The starting design is a 78-residue minibinder that lies with two of its helices against the ATP synthase epsilon chain from Myxococcia.

Target sequence: MDTDLATGPLRSGVLRLDVVTPAGVAVRKDVDQVEAPSVDGEFGVLPGHLPLLAALRAGVVRYRSEGKTFVLAVGAGFAEAGGDAMTILTDRCLDAKDVDLAKTRTDLDAASKKLDAFAGAQEGAEFEELSRSVQWFQAQLEAARESGRG

Starting binder sequence: RKRGLTMSNDNKEFKEKLKRVIKRYVEKNPNAFEFFFGEDGDPDGEVYLETLFEEIDEMDEDELEEAFEEFADFMQRR

Folding the sequences together gives this model.
């Protein structure tokens, strides 16, 4: 009785993507592939991928579903993939189409100036928070650009 | 309705997945054990992980976000 095999082929070619934040699940979708921003460079995941745990930098996640490409900005975090599932854990997630370009450019400029003025201190909770903010705003602008908005 | 269901359910899934990531990271990077559990690297690492995981279970959303950001920052600097 090989009921698992009969069920498996119907799901072949589909990857279950979860993007999970402390506030909740931001994305839960069946997709064809996911590309994610590893600290070592971008990598892609297809259904049936070997087990993977990767650290993510703030950046762009792309996934394909039903012939369309979707683009997300994510904060730093982790990706866990294996079999027909992939989970991204991150503190921040925003669809590229929802990025407020004017506000994000303004926020990036302000945060970058504060970070530059902080260069002499170089560490501590405030420095790390500024650094994460700059990376987050940069990720948003890159996601918007990759989706054709700017 | 949203207050009770959304916050409770969403936090639990993040907590479960975060604990799994921490465990896998420690297993692949034994030297990181000193970061999480002290300088001497105790062979009873599973006991210390259980204590950390109990702390995570008690965190609210804001505490989880802060803890996650610190953990992610540590992982990227190594």
């Amino acid at each position: 009785m090989d009921t698992d095999l009969a069920t498996g082929p119907l799901r072949s070619g589909v990857l279950r993507l979860d993007v999970v934040t402390p506030a909740g699940v931001a994305v839960r979708k069946d997709v064809d592939q996911v590309e994610a921003p590893s600290v070592d460079g971008e990598f892609g995941v297809l259904p049936g991928h070997l087990p993977l745990l990767a650290a993510l930098r703030a950046g762009v996640v792309r996934y394909r579903s039903e012939g369309k490409t979707f683009v997300l900005a994510v904060g730093a975090g982790f990706a866990e993939a294996g079999g027909d599932a992939m989970t991204i854990l991150t503190d921040r997630c925003l669809d590229a189409k929802d990025v407020d370009l004017a506000k994000t450019r303004t926020d990036l400029d302000a945060a970058s100036k504060k970070l530059d003025a902080f260069a002499g201190a170089q560490e501590g909770a405030e420095f790390e928070e500024l650094s994460r903010s700059v990376q987050w705003f940069q990720a948003q602008l890159e996601a918007a650009r990759e989706s054709g908005r700017g | 309705r949203k207050r009770g269901l959304t916050m409770s359910n969403d936090n639990k899934e993040f907590k479960e997945k975060l604990k799994r990531v921490i465990k896998r990271y420690v297993e692949k990077n034994p030297n990181a054990f000193e970061f999480f559990f002290g300088e001497d690297g105790d062979p009873d690492g599973e006991v210390y992980l259980e204590t950390l995981f109990e702390e995570i279970d008690e965190m609210d959303e804001d505490e989880l976000e802060e803890a996650f950001e610190e953990f992610a920052d540590f992982m990227q600097r190594r």

Nothing here was measured: the structures and the effects on binding all come from a predictive model.

The binder's helix 1 sets F14, K17 and V21 against a largely hydrophobic strand surface that includes the target's V20, L53, F78 and L89. Its E13 forms a salt bridge with target R28, while its R20 and R24 pair with target E80. From helix 4, F68, F71 and M75 gather around target F78, and several charged side chains face the target's D91, R92, E128 and R132.

Each design is compared with the baseline, the best so far. Changes always name binder residues.

## Positions 24 and 76

What happens with R24E and Q76K? Predicted binding is essentially unchanged, and the starting design remains the baseline.

Position 24 still touches target L53, but its salt bridge to E80 becomes a meeting of two acids. Position 76 trades a hydrogen bond to the backbone of target L56 for contact with V39 and A76. Either those polar links matter little, or the changes offset each other.

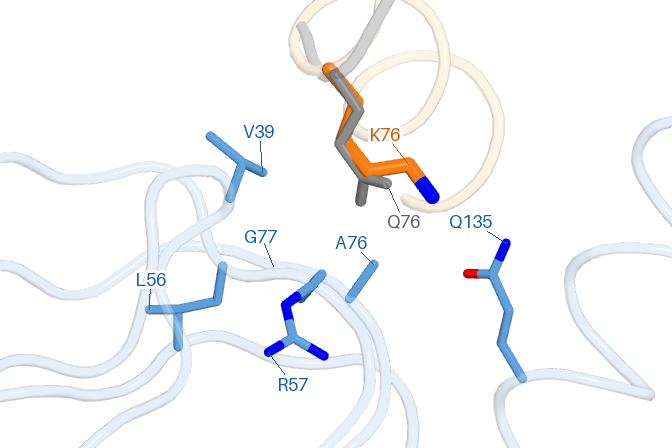
Q76K near target V39, L56 and A76, with the old side chain in gray, the new one in orange and target residues in blue. Each close-up shows one of several predicted models, with close polar atoms joined by dashes; only those that persist from model to model count as bonds in the text.

## Positions 68 and 69

How do F68I and E69R fare in helix 4? The design ranks better and becomes the baseline.

Isoleucine reaches the same target residues as phenylalanine did: G77, F78, L89, T90 and D91. At 69, glutamate paired with target R92 and R132 but sat beside acidic D91; arginine reverses this, bridging to D91 while neighboring both arginines. Suiting D91 may matter more, or the smaller hydrophobe may fit better. The pair shares the credit.

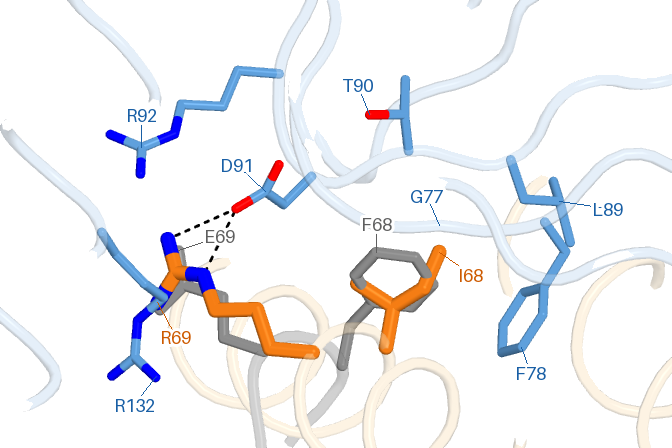
F68I and E69R among target F78, L89, D91, R92 and R132.

## Positions 13, 14 and 64

What follows from E13I, F14W and L64I? Predicted binding is greatly reduced, and the baseline stays.

The model cannot place this binder reliably, so there are no new contacts to read. Previously, E13 paired with target R28, F14 lay against V20, T21, P22 and L89, and L64 touched P22. A lost charge, a larger ring or branching near the backbone could each be responsible.

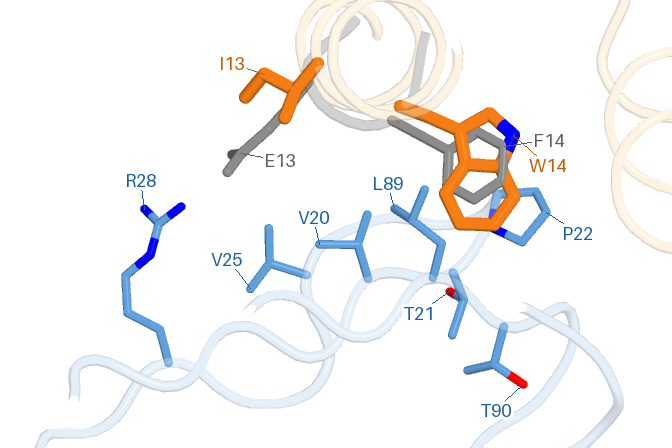
F14W and E13I near target V20, P22, R28 and L89.

## Positions 10, 17 and 65

Do D10R, K17A and E65K shift the prediction? Hardly: the design ranks level with the baseline and is set aside.

Alanine at 17 gives up a salt bridge to target D18 and contact with V20 and T87, keeping only L89. Position 10 stays peripheral, and K65 touches target P22 and D91 as glutamate did. The D18 bridge appears dispensable in this combination.

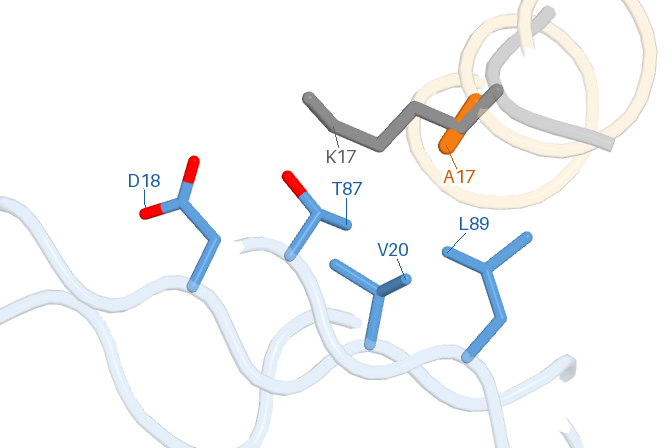
K17A beside target D18, V20, T87 and L89.

## Positions 11, 13 and 71

What about N11A, E13Q and F71L? Together they are predicted to weaken binding, so none is kept.

A11 only grazes target P22, where asparagine made fuller contact. Q13 offers target R28 a hydrogen bond instead of a salt bridge, although it also removes an acid from beside D18. L71 still meets target F78, without an aromatic ring. Several modest losses may be adding up.

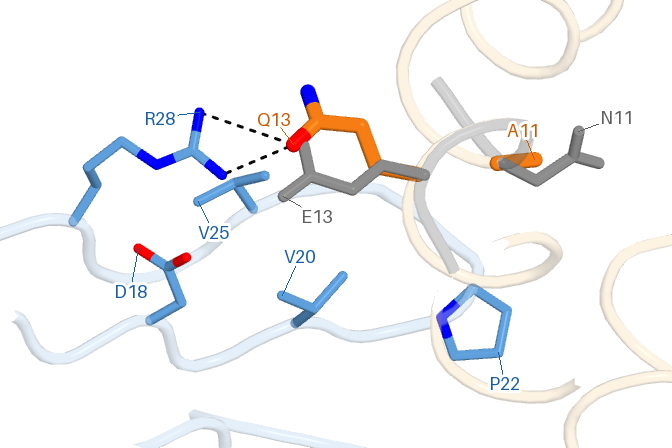
E13Q and N11A near target D18, P22 and R28.

## Positions 13, 18 and 72

How does the model treat E13K, L18N and A72T? The design scores far below the baseline and is dropped.

No dependable binding arrangement emerges, so we can reason only from the old contacts. Lysine would put a positive charge where E13 paired with target R28. Asparagine makes position 18 polar at the fringe of target F78 and L89, and threonine adds bulk where A72 rested against G77 and F78. Any of these might disrupt the fit.

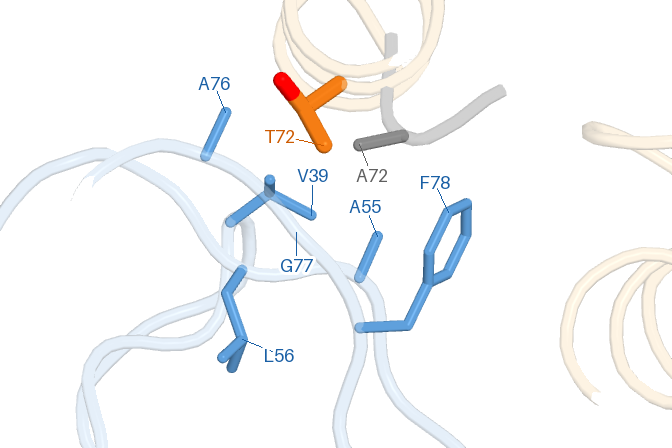
A72T beside target G77 and F78.

## Positions 20, 24 and 76

What do the shorter residues of R20A, R24A and Q76G do? They leave predicted binding about where it was, and the baseline holds.

Both salt bridges to target E80 disappear, as does binder K17's bridge to D18. Glycine at 76 loses the hydrogen bond to target L56 and merely brushes V39 and A55. These polar links seem to contribute little, perhaps because water competes well for them.

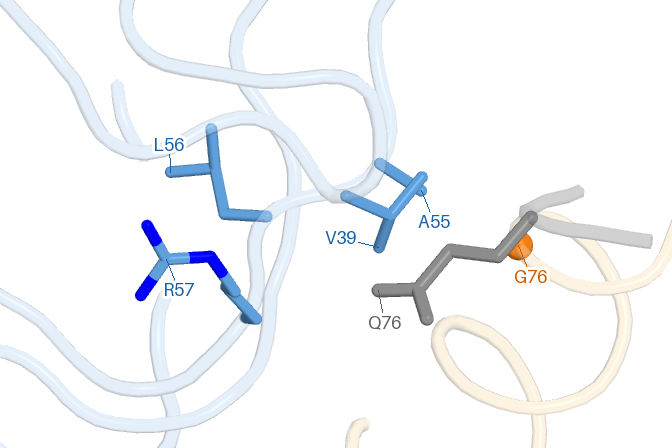
Q76G near target V39, A55 and L56.

## Positions 65, 75 and 76

Where do E65V, M75V and Q76L take us? Predicted binding is improved, and all three enter the baseline.

V65 keeps contact with target P22 and withdraws from acidic D91. V75 covers target A55 and F78, as methionine did. L76 exchanges V39 and the L56 hydrogen bond for contact with target A55 and R57. Elsewhere, binder L18 settles against L89 and D73 regains its bridge to R132. A more hydrophobic helix 4 face plausibly explains the gain, though no single change is isolated.

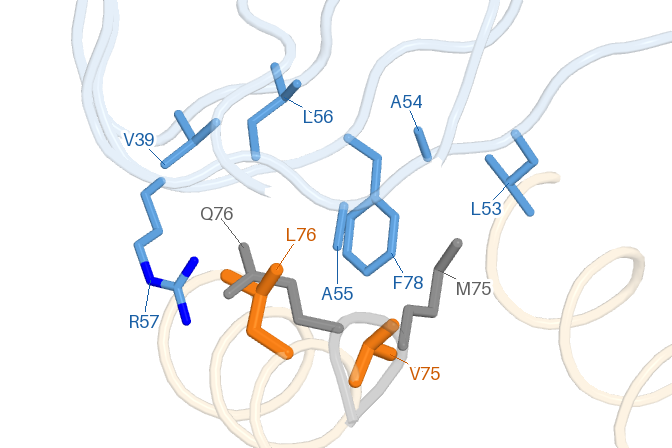
Q76L and M75V against target A55, R57 and F78.

## Positions 26 and 28

Do V26A and K28E in helix 1 make a difference? The design scores about the same, so neither is carried forward.

Position 26 has no lasting contact with the target before or after, and position 28 loses only a glancing touch on target P51. Binder I68 slips off F78 while R24 picks up L53, with no apparent net effect.

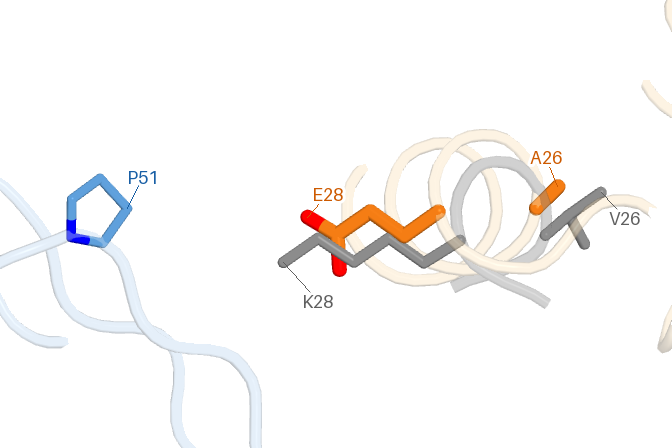
K28E and V26A, with target P51.

## Positions 17 and 37

What comes of K17R with F37A? By the model, binding is no more or less likely, and the baseline stands.

Arginine preserves lysine's bridge to target D18 and its contacts with V20, T87 and L89. It adds a hydrogen bond to T87 but approaches positively charged R28, which may cancel the benefit. Position 37, in helix 2, stays away from the target.

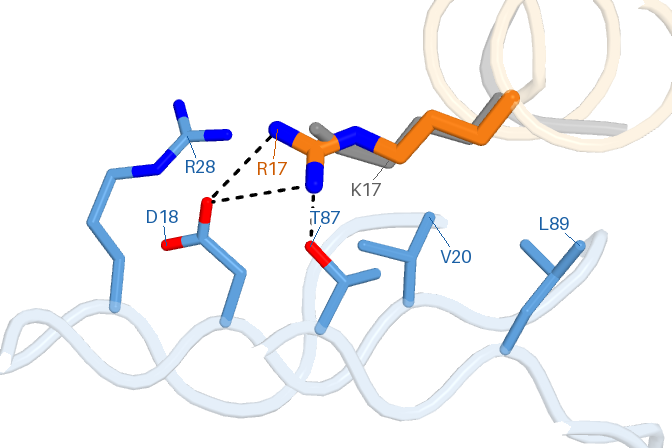
K17R among target D18, V20, R28, T87 and L89.

## Positions 17, 24 and 37

And if R24L accompanies K17R and F37A? Predicted binding is again unchanged, as is the baseline.

R17 behaves much as before, though without touching target V20, and A37 remains outside the interface. L24 gives up target P51 and the E80 bridge, only skimming L53 and E80. Since just R24L separates this design from the previous one, it is good evidence that the model does not depend on that bridge.

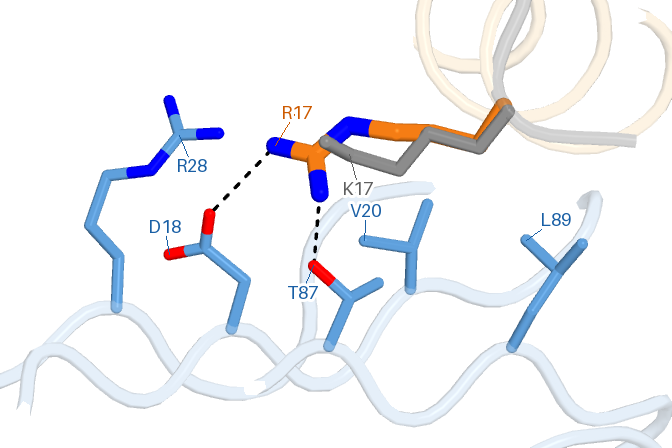
K17R near target D18, R28, T87 and L89.

## Positions 10 and 61

How are D10E and E61K received? The design ranks alongside the baseline without replacing it.

Position 10 stays at the fringe of the target loop around A23. K61 touches target P22 and A23 just as glutamate did. Both partners are uncharged, which probably explains why reversing the charge matters so little.

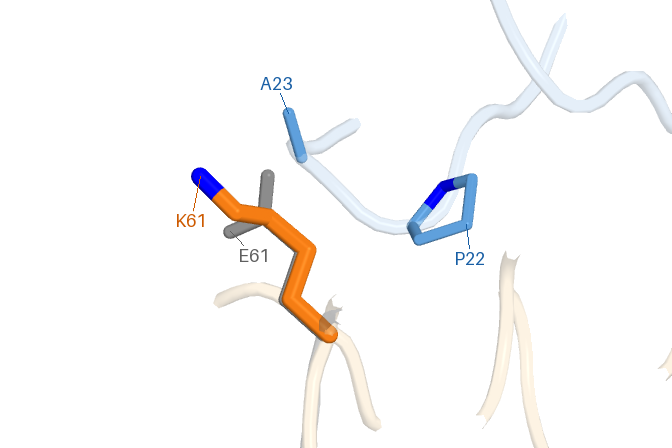
E61K beside target P22 and A23.

## Positions 24, 64 and 72

What is the effect of R24F, L64I and A72K? The design ranks far worse, and the changes are discarded.

Its position on the target is too uncertain to give contacts. R24, formerly at target P51 and E80, has tolerated other replacements, so suspicion leans toward the other sites. Lysine may not fit where A72 met target G77 and F78. L64I, at target P22, also appeared in an earlier large drop, but neither change is tested alone.

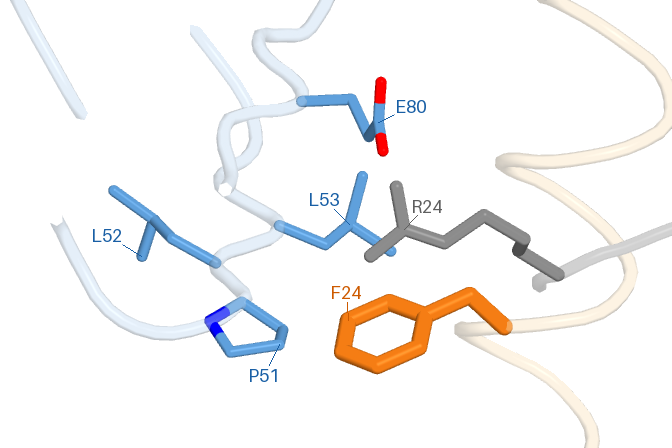
R24F near target P51, L53 and E80.

## Positions 24 and 77

What does the model make of R24P and R77K? It predicts similar binding, and we keep the baseline.

K77 retains arginine's salt bridge to target E128. P24 leaves target P51 and E80 for L53, while binder V21 and Y25 gain contact with E80 and F78, respectively. Proline often disturbs helices, so this tolerance says little about how well the binder would fold.

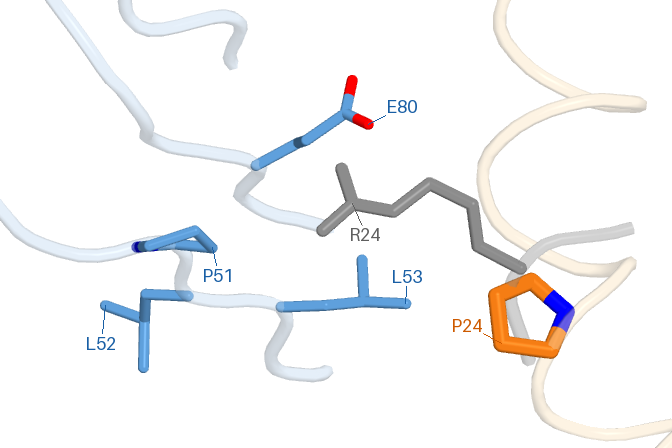
R24P near target P51, L53 and E80.

## Positions 61 and 78

Do E61Q and R78A move the result? Predicted binding holds steady, and neither is adopted.

Glutamine, similar in length to glutamate, keeps the contacts with target P22 and A23. The binder's terminal R78 only brushed target F43, so alanine has little to lose.

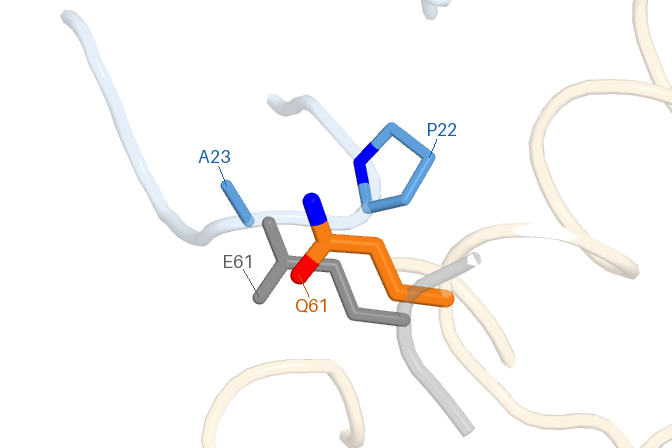
E61Q beside target P22 and A23.

## Positions 14 and 61

How do F14L and E61N compare? This design is less likely to bind, by the model, and is not retained.

L14 keeps target V20 and P22 but loses T21 and L89. The shorter N61 leaves target A23 and hydrogen bonds to the P22 backbone. Binder I68 also shifts toward P22, away from G77, F78 and L89. Losing the ring may loosen this hydrophobic cluster, though E61N could contribute.

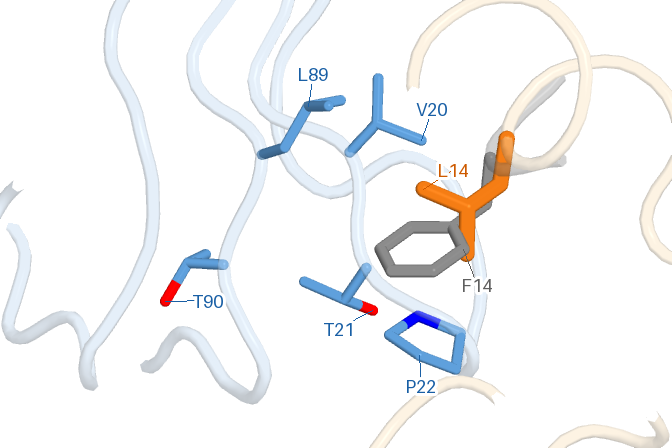
F14L against target V20, T21, P22 and L89.

## Positions 10, 24 and 69

What results from D10K, R24M and R69Q? The design scores on a par with the baseline, which stays in place.

K10 rests against target A23, and M24 replaces the E80 bridge with simple contact to L53 and E80. Q69 loses the bridge to target D91 but hydrogen bonds to both D91 and R132, without charge repulsion. A neutral polar group seems to suit this mixed patch about as well as arginine.

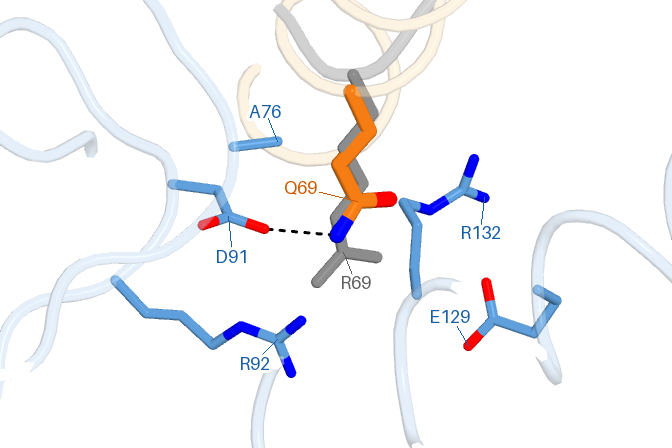
R69Q near target D91, R92 and R132.

## What the target asks of a binder

The best design carries F68I, E69R, E65V, M75V and Q76L. It ranks better than the start, and its interface is predicted with confidence.

Final binder sequence: RKRGLTMSNDNKEFKEKLKRVIKRYVEKNPNAFEFFFGEDGDPDGEVYLETLFEEIDEMDEDELVEAIREFADFVLRR

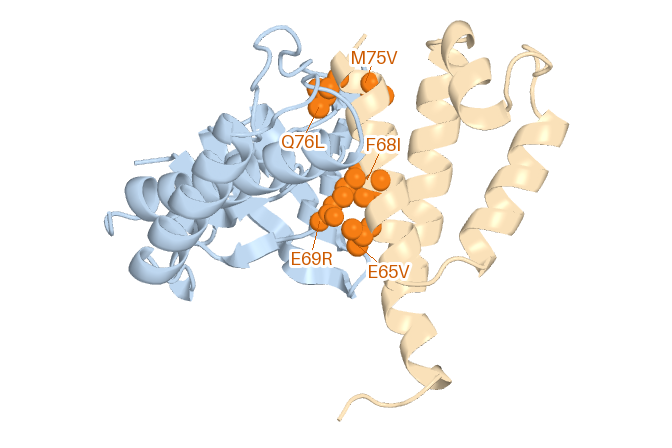
The final complex, with the target in pale blue, the binder in pale orange and the changed side chains as orange spheres.

The predictions favor hydrophobic coverage of the target's V20, P22, L53, A55, F78 and L89. In the binder, that means phenylalanine at 14 and 71, aliphatic side chains at 18, 21, 64, 65, 68, 75 and 76, and a small alanine at 72 against target G77 and F78.

Among the binder's polar positions, they favor glutamate at 13 facing target R28, and arginine or glutamine at 69 between D91 and R132. D73 and a basic residue at 77 complement target R132 and E128, though their necessity is untested. The bridges to target D18 and E80 appear optional, position 10 is permissive, and 61 accepts long polar side chains of either charge.

The changes to avoid are replacing E13 or F14, enlarging A72, putting isoleucine at 64, making L18 polar, and trimming N11 or F71. Each appeared only alongside other changes, so these cautions are inferences from groups that lowered predicted binding.